Biochemist: The target is a polysaccharide pyruvyl transferase protein from unclassified Caudoviricetes.

Target sequence: MFDIRIDNPELHKILESYKGKKIDFYHNDGNAGDSVIAVGTYQTFDKYDIEYSAYNKPRAHKQTSDTLFIAGGGNLVNYYPNGERAIKEGMKKYDKIIVLPHSIRGKEELLKKMDKRFTVFTREVPSHEYVKSMVRSDVTVHLEHDMAFFMDVKAIFEDPTINEKANKFYINKLRSIGRGPEDVIGKDNYCFREDVEAVVEVKSSQNVDISHLFERGLDRTNSFIAANAFLKYIDASKSITTSRLHTGIGAAMCGTPATVFDNSYGKISSIYEFSMKDRGYNFRVGLIDEMRSIIERIED

Starting binder: GLLEELARADNPEVVLELQRIAIRMIHEIEANPAEARSPEGQARIKLLSEIFQTLAKQYKRLQNGGEDDDDPDKVYAPFIN

This is the structural model for those sequences.
Amino acid sequence: MFDIRIDNPELHKILESYKGKKIDFYHNDGNAGDSVIAVGTYQTFDKYDIEYSAYNKPRAHKQTSDTLFIAGGGNLVNYYPNGERAIKEGMKKYDKIIVLPHSIRGKEELLKKMDKRFTVFTREVPSHEYVKSMVRSDVTVHLEHDMAFFMDVKAIFEDPTINEKANKFYINKLRSIGRGPEDVIGKDNYCFREDVEAVVEVKSSQNVDISHLFERGLDRTNSFIAANAFLKYIDASKSITTSRLHTGIGAAMCGTPATVFDNSYGKISSIYEFSMKDRGYNFRVGLIDEMRSIIERIED
Amino acid sequence: GLLEELARADNPEVVLELQRIAIRMIHEIEANPAEARSPEGQARIKLLSEIFQTLAKQYKRLQNGGEDDDDPDKVYAPFIN
């Protein structure tokens, strides 16, 4: 079990300094996998009695604090503009900018413009080394765990303000692909990604990209609804086979056995090595040839 | 030019596959540090990123029956994880 005080001690120190205070929080756009990062973050803010104004539209957002927190994830890469835009707009307004645990590749120009206002958390060793090599020496850089590892899954499932909406959302989204809960329960479920980052095309009616299926939004209410439905699918499964990081992390947090296949730049392997390999999870990082074999076997 | 032509592409399967190609090309450049840091490599990454965003916007339009969203902060292919 992860504990911020022990496992993310530098983030813990920062969060303690904002206890009872207000921050601005750029929560990102994203899918249901990003929703579990978001829920982990919101639950953490709650634990530290941190008040926040959350947003995803940097140019429209009205500042309510001198401090900006940027959601963790993987969108600080060259082909996605949104994380960079949030940081650039933040640099015009905020005295302190905290980037929560992130995978970062590219964005060399942005990283070189960062200054002493920044504290950047990276969630795996390659990103940590890369960011340190690019930023000025007065930028603080830490290696600490993805916020999804700190989510309280029981609290997500037992939230009486969310449960009815989340169950309805779950059933409706399954129905939209011709399924019901009975098609999920106790099955070896395949959840390979089908988006633009897929390295192998999946042509199988057995495959359900649940990060996409349960996408709803990353504001507090929508992230809790999305995370509930996403984790409900995972928790009901006998096993999960996926090429998505947070589907794998969700399985680990629910105790569901997972086989997870990496993306083109080794993000999943790197997070496994840093955060997971020594913690007893039933979580295996598989090889690309094995992924191709499985996809061929389940092909329609 | 090229970006204007891609913004008019009307086959969603082709648009999606072109997005995947653009990402793979960016990753190939980034896998070679000397190329990635060079002025030429950076220019290619910038162009491929613009191509990707143009295609992502067009893909979303084709999915939505041609509706645009005028939000300047909108990301048309939100990343994952």

Structural biologist: All structures and binding effects here come from prediction, with none measured in a laboratory.

Biochemist: Do the binder substitutions L16M and Q19M disrupt association with the target?

Structural biologist: No, predicted association is promoted. Both helix 2 positions pack against target V196 before and after. Methionine's flexible, nonpolar chain may fit valine better, though neither substitution is tested alone. This becomes the running best.

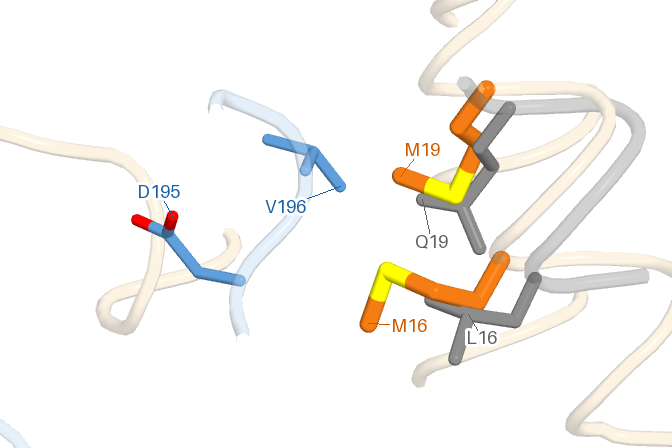
L16M and Q19M beside target D195 and V196, with old side chains gray, new ones orange and target residues blue. Only one of the repeated predictions is pictured each time, with dashes for its possible hydrogen bonds; the description keeps to bonds found in a majority of the models.

Biochemist: How would you categorize M16L with N81D?

Structural biologist: Affinity-neutral in the model, so neither is kept. The restored leucine still touches target V196. At the binder's tip, aspartate trades contacts with target N31 and D34 for a salt bridge to R244 and hydrogen bonds to S211 and H246.

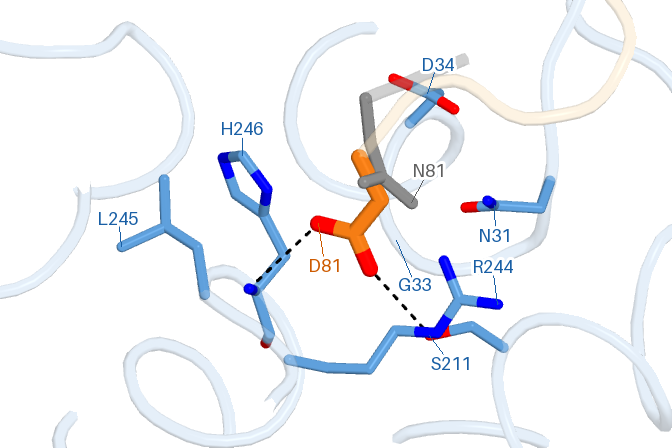
N81D with target N31, D34, S211, R244 and H246.

Biochemist: Is the I23S, F79L variant stronger or weaker than the running best?

Structural biologist: Much weaker by prediction, with no reliable bound arrangement. In the running best, binder I23 lies against target Y79 and V196, and binder F79 also meets V196. Shrinking both plausibly strips that hydrophobic patch of its cover.

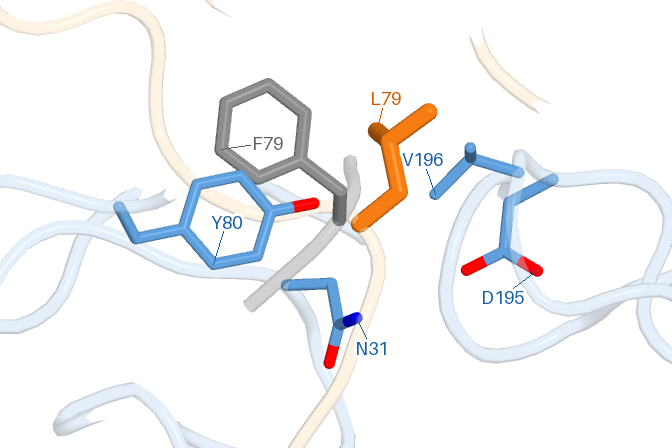
F79L with target Y80, D195 and V196.

Biochemist: Could you check whether E30P with F79I gives the target a stronger partner?

Structural biologist: No, a far weaker one is predicted, and its placement is uncertain. Proline cannot make binder E30's hydrogen bond to target N78 and may distort helix 2, while isoleucine lacks binder F79's flat ring. Either could be responsible.

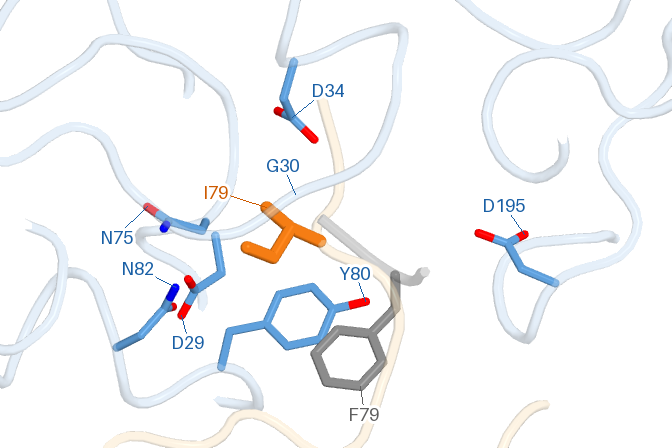
F79I with target N75, Y80 and D195.

Biochemist: Do R20W and K74W disrupt association?

Structural biologist: Yes, modeled association is disrupted. Binder W20 retains packing on target V196 but loses arginine's hydrogen bonds to the E194 and D195 backbone. Binder W74 gains contacts with target D29 and K57, yet binder M16, H27 and F52 each lose an interaction. The bulky rings may shift the fit.

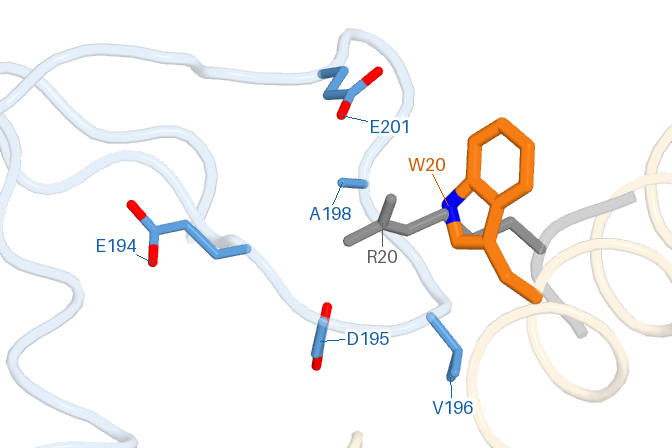
R20W with target E194, D195 and V196.

Biochemist: Which category fits R20K with P72G?

Structural biologist: Affinity-neutral, as computed, and not adopted. Binder G72 preserves the backbone hydrogen bond to target R85. Lysine stays against target V196 without arginine's hydrogen bonds, and binder D71 loses its salt bridge to target K57. Those links appear dispensable, so the lost arginine bonds probably don't explain the tryptophan result alone.

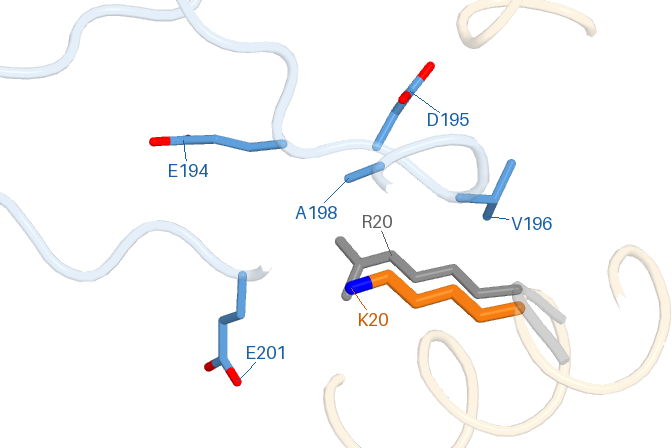
R20K with target E194, D195 and V196.

Biochemist: Is the S49H, F79H variant stronger or weaker?

Structural biologist: Predicted to be far weaker, without a trustworthy docking position. Binder S49, in helix 4, only grazes target N78 and Y79, where histidine might crowd it. At binder position 79, a more polar ring may suit target V196 poorly.

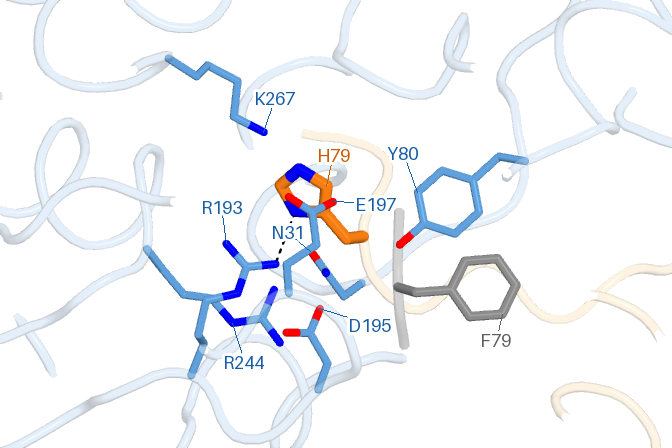
F79H with target Y80, R193 and D195.

Biochemist: Would L6A with D70P give the target a stronger partner?

Structural biologist: Yes, a much stronger predicted partner, and the new running best. Neither position, in helix 1 or the loop before helix 5, contacts the target steadily before or after. Elsewhere, binder Y76 gains packing on target Y80 and P81, and binder M16 on target D195, while binder P72 loses its bond to target R85. Proline may stiffen the loop and position helix 5, but alanine's contribution cannot be separated.

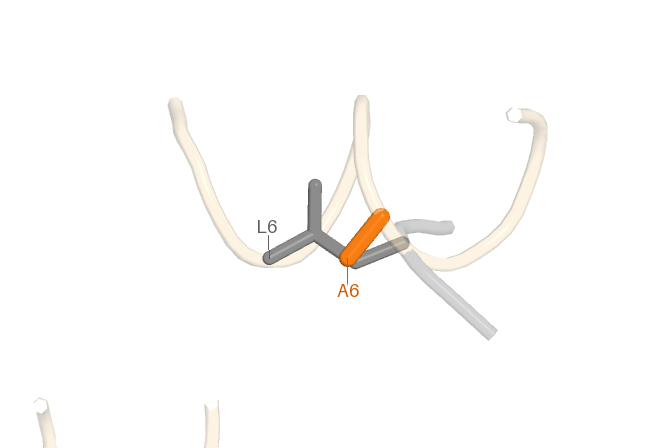
L6A, with no target residue close enough to draw.

Biochemist: Do V15M and Q63E disrupt association?

Structural biologist: Yes, the model has association disrupted, although these helix 2 and helix 4 positions make no lasting target contact in either form. Binder S49 loses its hydrogen bond to target N78, and binder N81 switches partners. The contacts offer no clear cause.

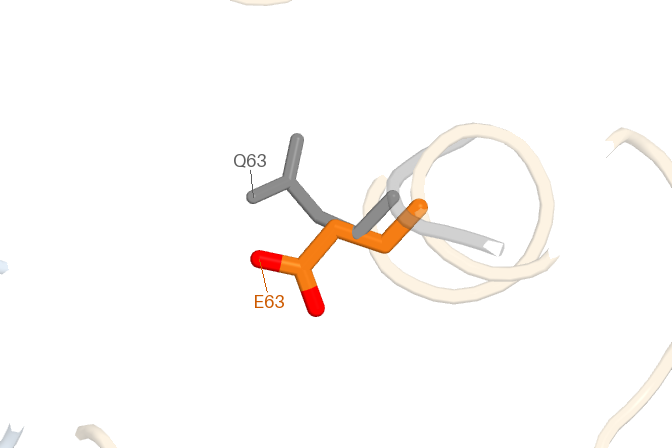
Q63E, with no target residue nearby to show.

Biochemist: How do you categorize I23F with Q53Y?

Structural biologist: Strongly affinity-reducing, by prediction. Binder F23 still meets target Y79 and V196 and also reaches E197, but binder H27 loses its hydrogen bond to target S264. Tyrosine gives up binder Q53's bond to the target Y79 backbone and its packing on P81. Both rings may be too bulky.

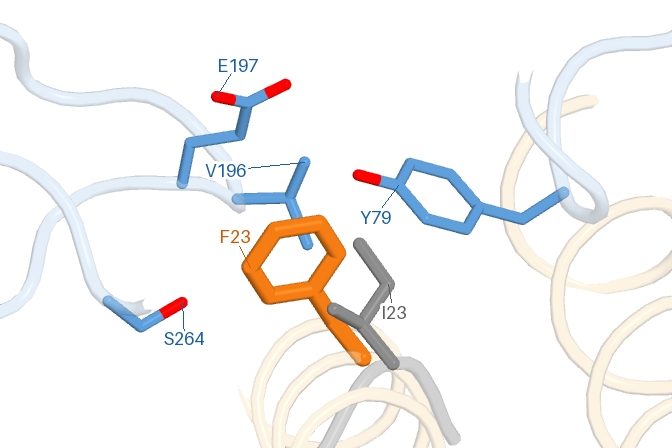
I23F with target Y79, V196, E197 and S264.

Biochemist: Is the N11S, D69F variant stronger or weaker than the running best?

Structural biologist: Neither, it is predicted to be about on par. Both are loop positions without steady target contact, and the added ring finds no partner.

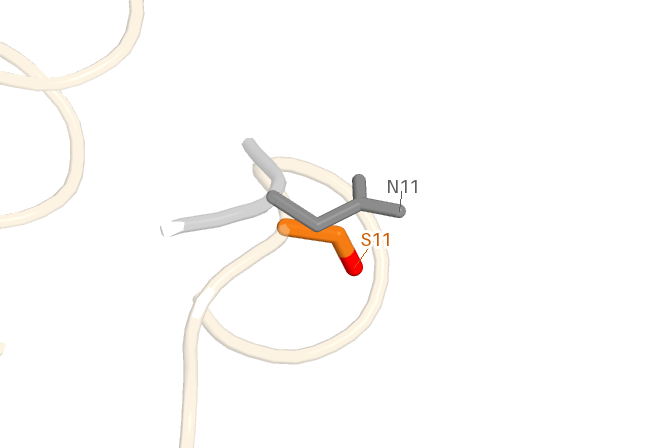
N11S, with no target residue in drawing range.

Biochemist: Does N11S with D68P give the target a stronger partner?

Structural biologist: No, an equivalent one in the model. These loop residues stay off the interface, so adding proline to this region is no general recipe.

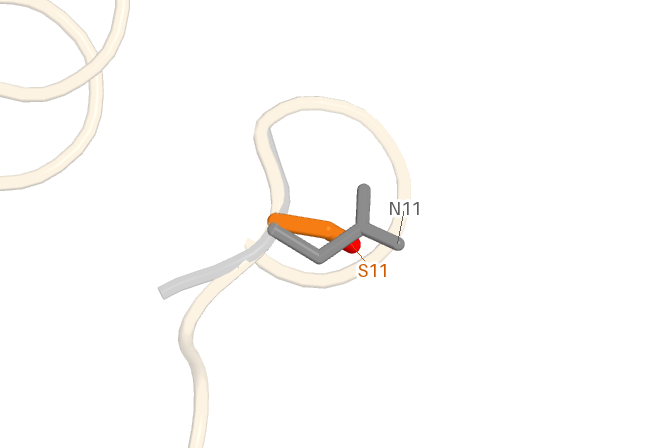
N11S, shown without any nearby target residue.

Biochemist: Do H27M and Y76T disrupt association?

Structural biologist: Yes, predicted association is severely disrupted. Methionine packs in the same place but lacks binder H27's hydrogen bonds to target Y79 and S264. Binder T76 keeps touching target Y80 and P81 and bonds to N82, yet neighboring binder A77 loses its hold on target G30 and N31. Either change could matter.

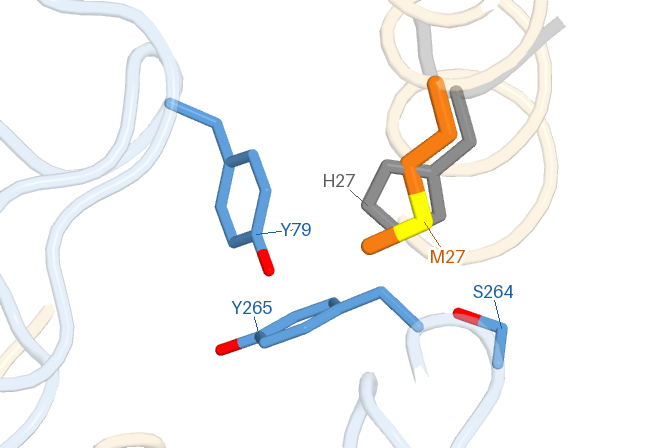
H27M with target Y79, S264 and Y265.

Biochemist: What category do V14Q and D68P fall into?

Structural biologist: Affinity-neutral, as modeled, so the running best stands. Neither the helix 2 site nor the loop site engages the target, before or after.

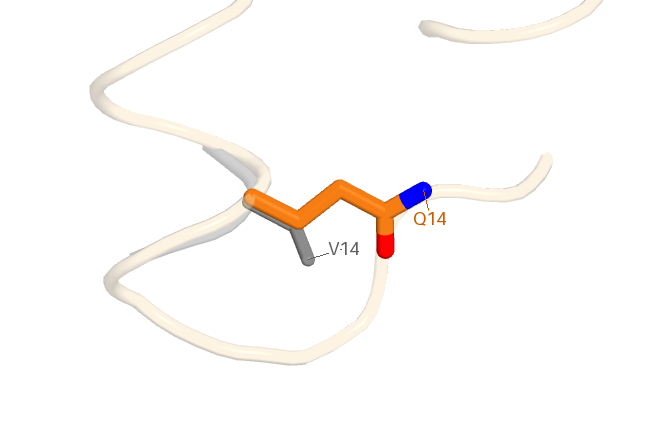
V14Q, with no target residue near enough to include.

Biochemist: Is the D73E, F79Y variant stronger or weaker?

Structural biologist: Far weaker, the prediction says. Binder E73 moves to target R59, escaping the like charge of D29 but abandoning salt bridges to K57 and R85. The new tyrosine keeps target R193 and D195 but loses Y80 and V196, and binder Y76's packing goes too. The extra hydroxyl or longer acid may displace helix 5.

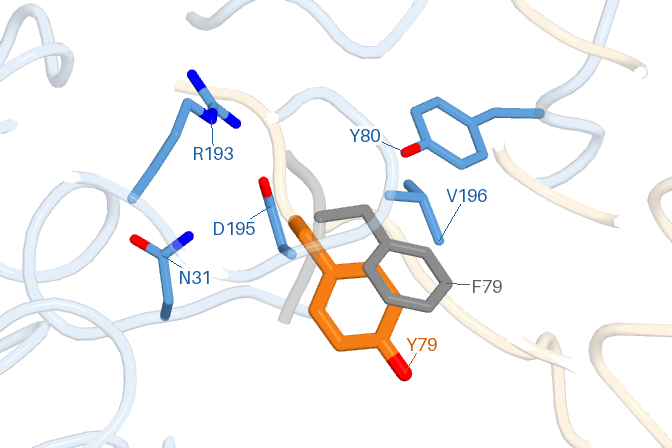
F79Y with target Y80, R193, D195 and V196.

Biochemist: Could M16P with P72R give the target a stronger partner?

Structural biologist: No, a much weaker one is expected. Methionine's packing on target D195 and V196 dwindles to a brush with V196, and binder R20's bonds to the target backbone disappear, perhaps because proline distorts helix 2. Binder position 72, previously unengaged, now puts a positive charge near target R59, which is probably repulsive.

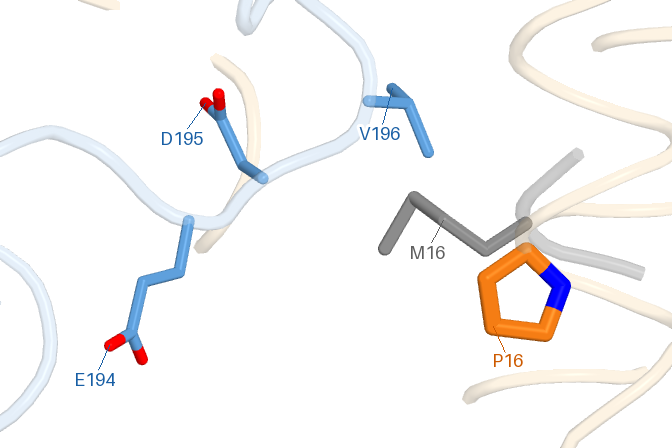
M16P with target E194, D195 and V196.

Biochemist: Do I26R and F79L disrupt association?

Structural biologist: Yes, drastically in the prediction, which settles on no dependable complex. Arginine puts charge where binder I26 rests on target Y79. Leucine removes the binder F79 ring that lies against target Y80, D195 and V196. Either could undermine hydrophobic packing.

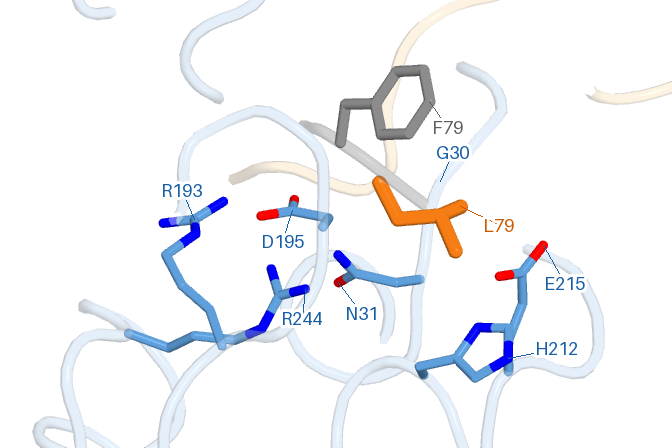
F79L with target N31, R193, D195 and R244.

Biochemist: Which design is best overall?

Structural biologist: The one carrying L6A, L16M, Q19M and D70P. It is predicted to bind far better than the start, with a confidently modeled interface.

Its sequence: GLLEEAARADNPEVVMELMRIAIRMIHEIEANPAEARSPEGQARIKLLSEIFQTLAKQYKRLQNGGEDDPDPDKVYAPFIN

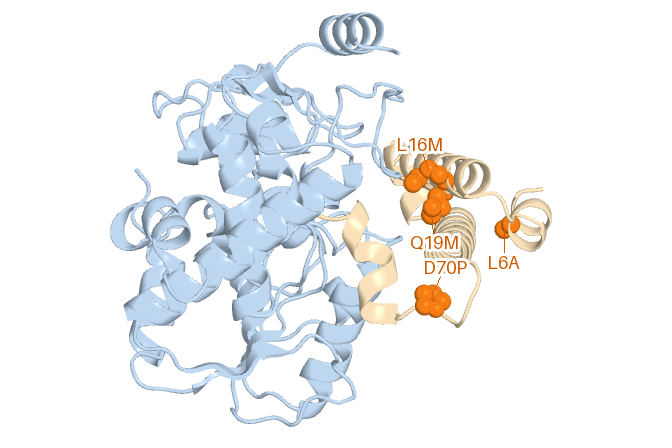
The whole final complex, target pale blue and binder pale orange, with side chains that differ from the start as orange spheres.

Biochemist: What does this target want from a binder?

Structural biologist: The predictions favor nonpolar cover over target V196, Y79 and Y80, supplied by binder M16, M19, I23, I26, F52, Y76 and F79. Phenylalanine looks preferred at binder position 79: every replacement fares far worse, though always alongside another substitution.

Around that patch, they favor hydrogen bonding from binder H27 to target Y79 and S264, from binder E30 and a small S49 to target N78, and from binder Q53 to the target Y79 backbone. Binder D73 offers a short acid to target K57 and R85, while the binder's tail backbone bonds to target N31. Away from the interface, A6 and P70 are favored as a pair.

Binder position 20 tolerates lysine, position 81 aspartate, and positions 11, 14, 68 and 69 the changes tried. With the caveat that all substitutions come in pairs, the predictions argue against proline in helix 2, bulky rings at binder positions 20, 23, 49 and 53, polar or charged replacements in the hydrophobic patch, and positive charge beside target R59.